The binder covers a mostly helical surface of MraZ, a transcriptional regulator from Actinomycetota, where a patch of aromatic and aliphatic side chains is bordered by charged and polar ones.

The target's sequence is: MFLGTYTPKLDDKGRLTLPAKFRDALAGGLMVTKSQDHSLAVYPRDEFEKLARRASQASRSNPEARAFLRSLAAATDEQHPDAQGRITLSADHRRYANLSKDCVVIGSVDYLEIWDAQAWQEYQQAHEENFSAATDETLRDII

The starting design is a 78-residue minibinder: DNPDELKRILKHMLSRLRRQIRRLEKRGPGNRPRFRAFRSELRFIRRLVQRGNYFLAFREALYLDEEVEELEEEQRRQ

Backbone model:
């Protein structure tokens, strides 16, 4: 279970130190993949493998499962944290997420998110505005 | 890019599941709680897709697909 918000820094070699609280859960390896809104998602290796096995079993009767697994795998990089709990984010992933030195790592219960710090701040602000607008429309429909 | 591709695949899968559930309900409407549960799960998965939780959305969609296939097989045996 991954909870909390952390603000690690990306070093000159593209390495990011994972929060100490998450290192045991990720010690067996992890998968970094592209996610929505130019963020990255991090899954424990065993959770990714469980899904891949389930998708492979389904793929004989479910072509969407085969296509999804293929597309997901193509965007995914396997990493193992080093002795200091660091992982190396690929150049492709750093470009996709527009990562600067200041990053945000967010626990999202079953996985982690990695964001550029400025992008995360902007996303939160836009998300707050959309929630307010939707609430107003709901009240309007009632009246 | 790749997240857009994942989203498109999930939307296609959910649309197929919705059509399949509707067909099964027309053929054998007698298990209303089961069909209500399928529709509730589709709504939940759609919310996961909208929030960009494609890994979780796909996991739940595979589970639903198995349940829907099980019902389809049950109807064929009747």
């Amino acid at each position: 279970m991954f909870l909390g918000t952390y603000t690690p820094k990306l070093d000159d070699k593209g390495r990011l130190t994972l929060p100490a609280k998450f290192r045991d859960a990720l010690a067996g390896g992890l998968m970094v993949t592209k996610s929505q809104d130019h963020s990255l998602a991090v899954y424990p290796r065993d959770e990714f493998e469980k899904l891949a096995r389930r998708a492979s079993q389904a793929s004989r009767s479910n072509p969407e499962a085969r296509a999804f697994l293929r597309s997901l795998a193509a965007a995914t990089d396997e990493q193992h944290p080093d002795a200091q709990g660091r992982i190396t984010l690929s150049a492709d992933h750093r470009r996709y997420a527009n990562l600067s030195k200041d990053c945000v790592v967010i626990g999202s219960v079953d996985y982690l998110e990695i964001w550029d710090a400025q992008a995360w701040q902007e996303y939160q602000q836009a998300h707050e505005e959309n929630f307010s607008a939707a609430t107003d429309e709901t009240l309007r429909d009632i009246i | 890019d790749n997240p857009d591709e994942l989203k498109r695949i999930l939307k296609h899968m959910l649309s197929r599941l919705r059509r399949q559930i509707r067909r099964l309900e027309k053929r054998g409407p007698g298990n209303r709680p089961r069909f209500r549960a399928f529709r509730s799960e589709l709504r939940f998965i759609r919310r996961l897709v909208q929030r960009g939780n494609y890994f979780l959305a796909f996991r739940e969609a595979l589970y639903l697909d198995e349940e829907v296939e099980e019902l389809e097989e049950e109807q064929r045996r009747q």

All structures and binding outcomes here are computed predictions, not measurements. Each round changes the current lead, the best binder so far.

Is I9H expected to increase affinity, given that this isoleucine in the binder's first helix lies against target E64, A67 and F68?

No; a decrease is expected. Histidine gains a hydrogen bond to target S71 but leaves E64, which also loses its hydrogen bond with binder H12. The new bond probably cannot repay those losses.

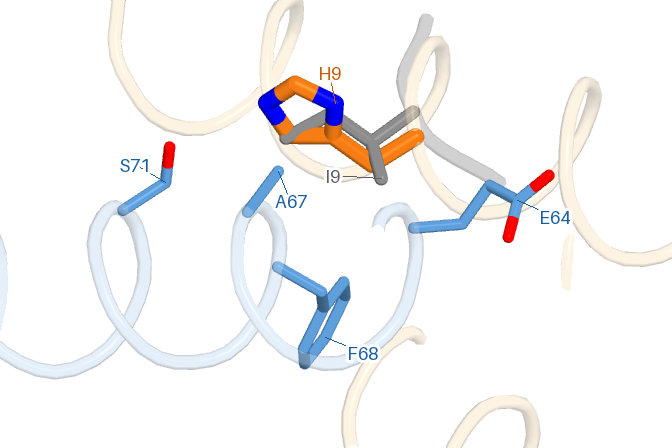
I9H beside target E64, A67, F68 and S71, with the old side chain gray, the new orange and the target's residues blue. Dashes in these pictures mark polar contacts in a single prediction; a bond that most other predictions lack is treated as absent in the text.

Binder N2 meets target S71 and A75, L6 meets target F68, S71 and L72, and L62 meets target R54 and A55. Is a variant with N2A, L6F and L62I worse at binding?

No, it is predicted to be about equivalent, so the starting design stays. Phenylalanine keeps leucine's partners, A2 loses a hydrogen bond to S71, and I62 leaves A55. The changes may be individually mild or may offset one another.

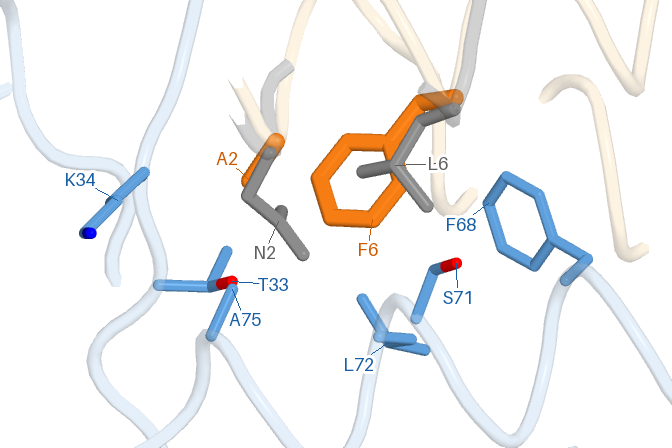
L6F and N2A near target K34, F68, S71, L72 and A75.

Is complex formation favoured by N2K, which replaces an asparagine that touches target A75 and hydrogen-bonds to the backbone of target S71?

It is predicted to be disfavoured. Lysine rests against target A74 and A75 without that bond. Alanine also lacks it in the previous round, so lysine's length or charge may be the trouble.

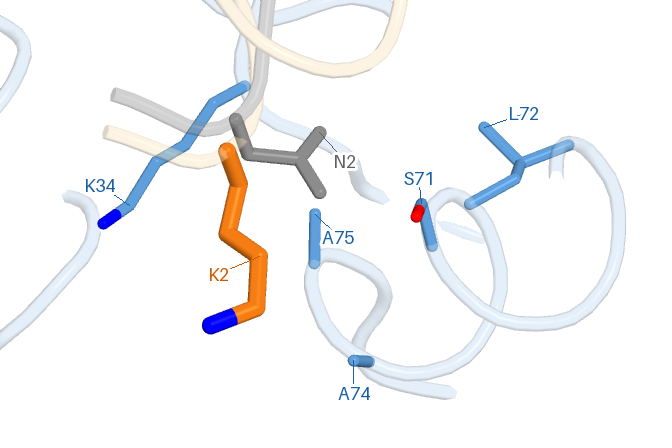
N2K near target S71, A74 and A75.

Is L6Q expected to raise affinity, when the first-helix leucine sits against target F68, S71 and L72?

Yes, an increase is expected, and this becomes the current lead. Glutamine keeps F68 and L72, while binder N2 gains a backbone hydrogen bond to target S71. Perhaps the flexible, polar side chain lets the start of the helix settle better.

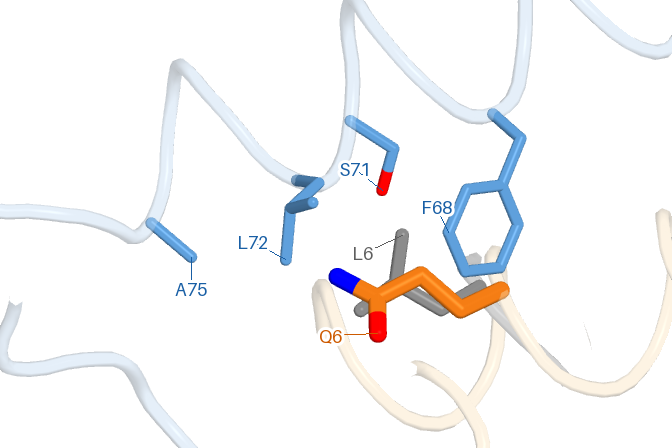
L6Q beside target F68, S71 and L72.

Binder E41 has no steady target partner, R51 grazes target Q36, and N53 touches target Y111. Do E41H, R51A and N53F make binding worse?

No, predicted binding is about the same, and the current lead stands. H41 still has no steady partner, A51 makes only glancing contact, and F53 keeps Y111. These positions appear peripheral.

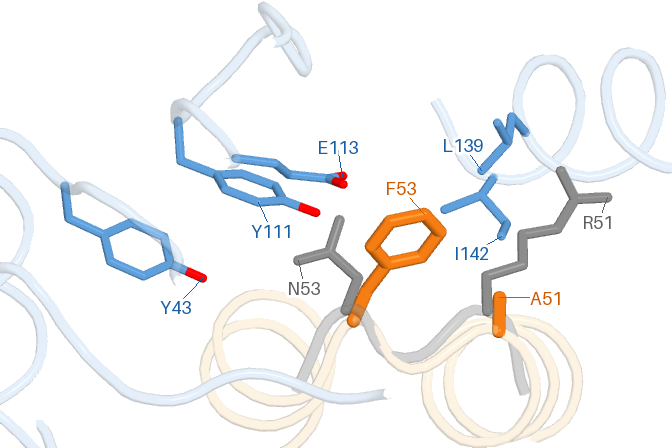
N53F and R51A near target Y43, Y111 and I142.

Binder E5 touches target S71, I9 touches target E64, A67 and F68, and G52 brushes target S35 and Q36. Do E5A, I9F and G52H favour the complex?

They strongly disfavour it in the prediction. No reliable bound arrangement emerges, so contacts cannot explain the result. Crowding at position 9 or loss of the loop glycine's flexibility could contribute.

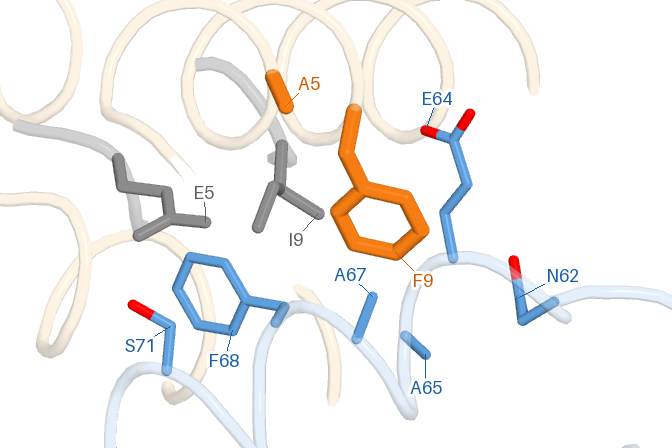
I9F and E5A with target E64, A67, F68 and S71.

Should F58Y increase affinity, where the third-helix phenylalanine nestles among target L51, A55, A65 and F68?

No; a large decrease is expected. Tyrosine keeps these neighbours and hydrogen-bonds to the backbone of A65, but binder N2 loses its backbone bond to target S71. Fitting a hydroxyl into this nonpolar pocket probably costs more than the new bond returns.

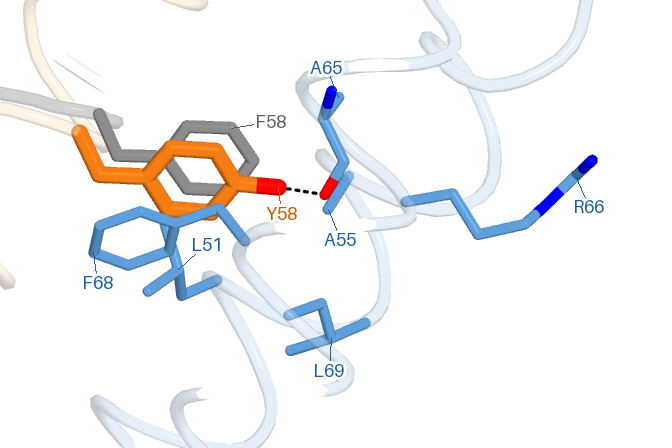
F58Y among target L51, A55, A65 and F68.

Binder P3 contacts target K34 and S35, I9 contacts target E64, A67 and F68, and L10 shares F68. Is a variant with P3T, I9F and L10V a weaker binder?

Yes, it is predicted to be far weaker. T3 keeps only K34, F9 trades E64 for target S71, and V10 retains F68. Binder E5, R16 and D65 also lose contacts, suggesting a shifted fit, though no single change can be blamed.

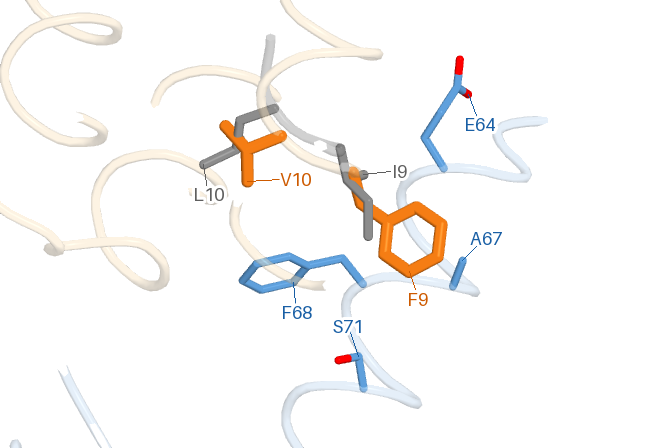
I9F and L10V beside target E64, A67, F68 and S71.

Binder E5 meets target S71, F58 fills the nonpolar pocket, and L62 meets target R54 and A55. Is the complex favoured or disfavoured by E5S, F58M and L62M?

Disfavoured, as modelled. Serine only skims S71, and M58 loses target L51 and A55. M62 reaches both, but apparently cannot make up for the missing ring or the shorter side chain at position 5.

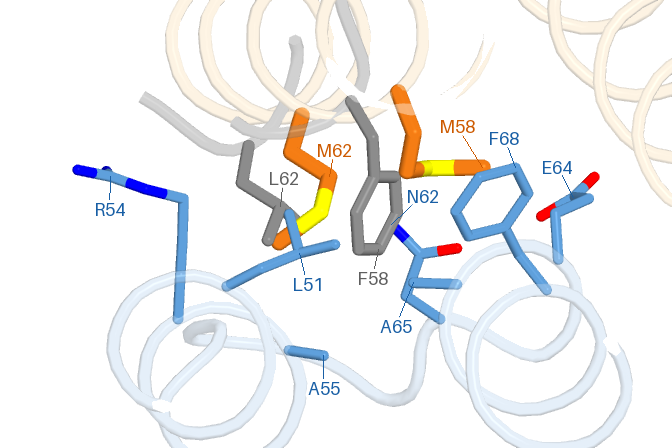
L62M and F58M among target L51, R54, A55, A65 and F68.

Binder F55 lies against target Y43, F48, L51 and L72, Y63 leans on target R54, and D65 hydrogen-bonds to target N62. Are F55L, Y63A and D65K expected to increase affinity?

No; a large drop is expected. L55 no longer reaches L72, A63 hardly meets R54, and K65 loses the hydrogen bond. Despite new contacts with target Q36, the third helix probably loses too much of its hold.

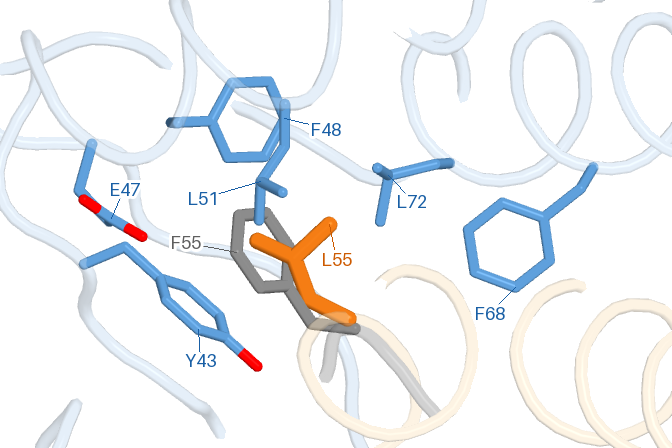
F55L near target Y43, F48, L51 and L72.

Does V68I, at a third-helix position with no steady target contact, bind worse than the current lead?

No, it is computed to be about equivalent and is not kept. Isoleucine finds no lasting partner either, which likely explains the indifference, although binder Y54 picks up target Q36.

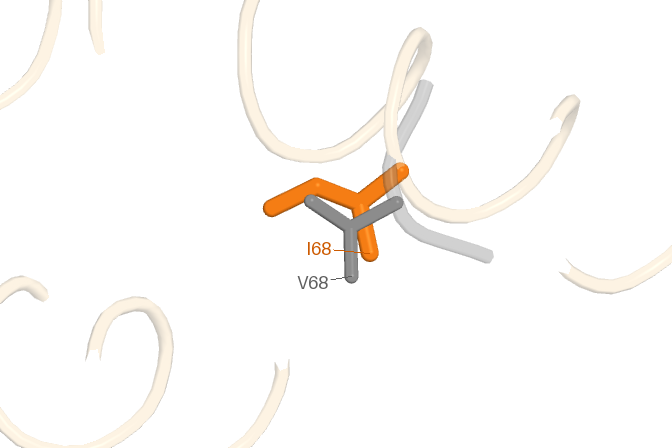
V68I, with no target residue close enough to be drawn.

Does M13P favour complex formation, replacing a first-helix methionine that rests on target E64?

It is predicted to disfavour it strongly. Proline still touches E64, but binder R16 no longer lies against that residue, and binder D65 loses its bond to target N62. Lacking a backbone amide hydrogen, proline probably distorts the helix.

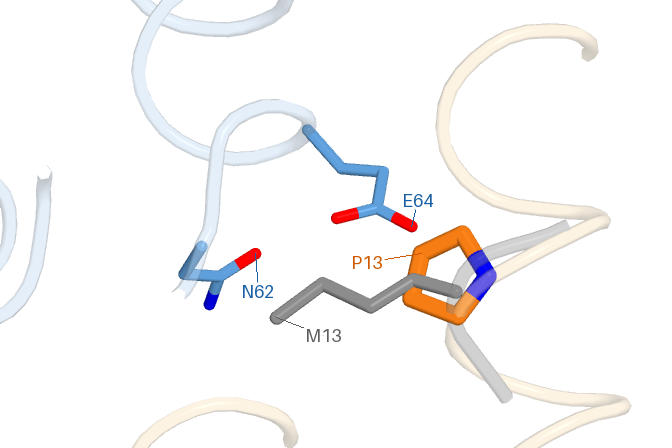
M13P beside target N62 and E64.

Binder M13 touches target E64, F55 sits against target Y43, F48, L51 and L72, and R59 shares L51. Should M13E, F55T and R59Q raise affinity?

No; a large decrease is expected. The variant has no dependable placement on the target, so any explanation is tentative. Glutamate may repel E64, and threonine may be too small and polar to replace the ring.

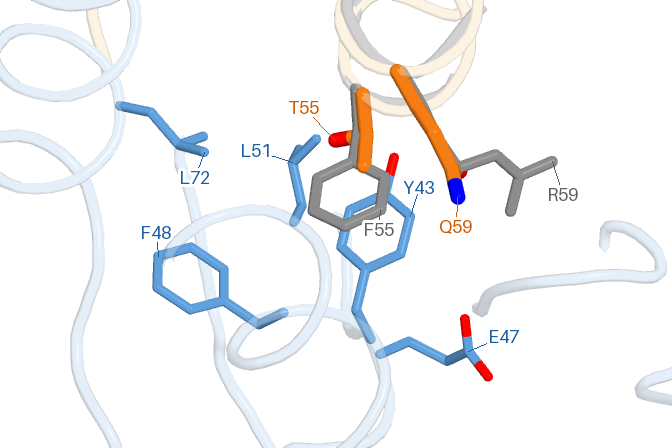
F55T and R59Q, laid onto the earlier design's pose, near target Y43, F48, L51 and L72.

Is binding worse with R59L, which replaces a third-helix arginine lying along target L51?

Yes, it is predicted to be much worse. Leucine keeps L51, but binder F58 loses it, and target R54 loses both its contact with binder L62 and its salt bridge with binder E66. Arginine's long, charged side chain may help keep this helix aligned.

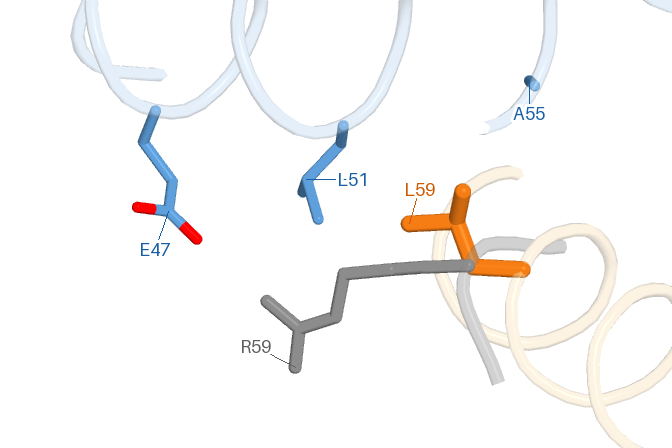
R59L near target E47, L51 and A55.

Binder Q6 touches target F68 and L72, F35 has no steady target partner, and F55 meets target Y43, F48, L51 and L72. Do Q6L, F35V and F55M favour the complex?

They disfavour it, according to the prediction. M55 keeps the ring's partners and V35 stays off the interface. L6 regains target S71, while binder N2 loses its backbone bond there. Undoing the earlier gain plausibly contributes, though the other changes may too.

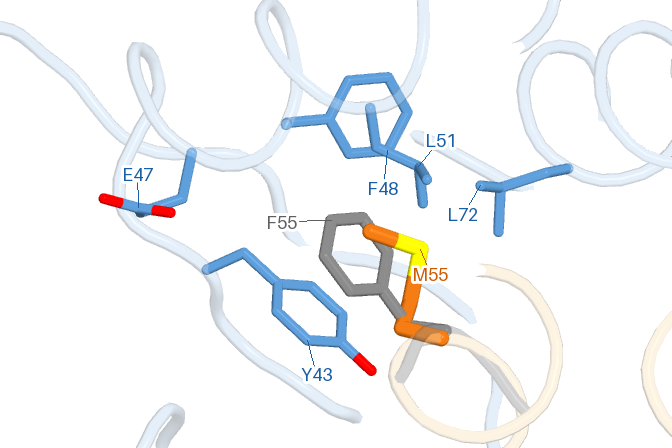
F55M among target Y43, F48, L51 and L72.

Binder M13 rests on target E64, L56 grazes target D110, and Y63 leans on target R54. Are M13F, L56A and Y63D expected to increase affinity?

Yes, an increase is expected, and the variant becomes the current lead. F13 keeps E64, A56 has no steady contact, and D63 forms a salt bridge with R54. That charge pairing is a plausible cause, but the round does not isolate it.

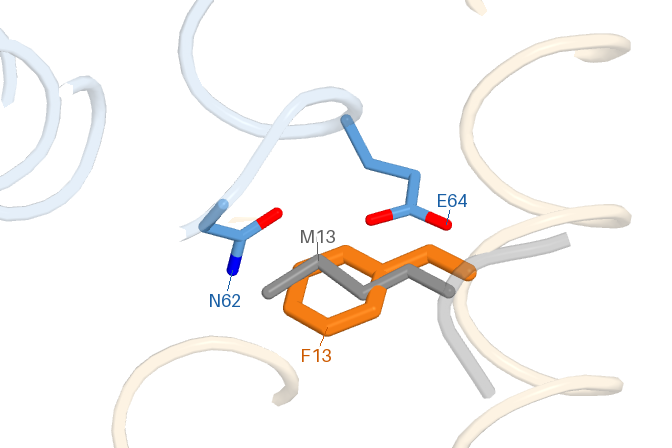
M13F beside target N62 and E64.

The best design overall carries L6Q, M13F, L56A and Y63D. It is predicted to bind better than the start, with a confidently modelled interface.

Its sequence is: DNPDEQKRILKHFLSRLRRQIRRLEKRGPGNRPRFRAFRSELRFIRRLVQRGNYFAAFREALDLDEEVEELEEEQRRQ

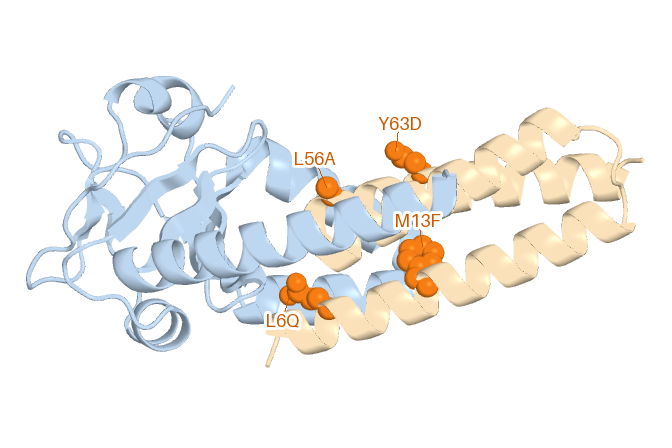
The final complex, with the target pale blue, the binder pale orange and the side chains that differ from the start as orange spheres.

What does this target want from a binder?

The predictions favour a nonpolar centre: binder F55 against target Y43, F48 and L51, binder F58 among target L51, A55, A65 and F68, and binder I9 and L10 on that same F68. Around it they favour polar partners, with binder N2 bonding to target S71, glutamine at binder position 6, and arginine at 59. Acidic side chains suit the rim, where binder D63 and E66 pair with target R54 and binder D65 bonds to target N62.

The clearest things to avoid in the binder are tyrosine at 58, proline at 13 and leucine at 59, followed by histidine at 9 and lysine at 2. Replacing F55 or putting phenylalanine at 9 also looks unfavourable, though both are tested only alongside other changes.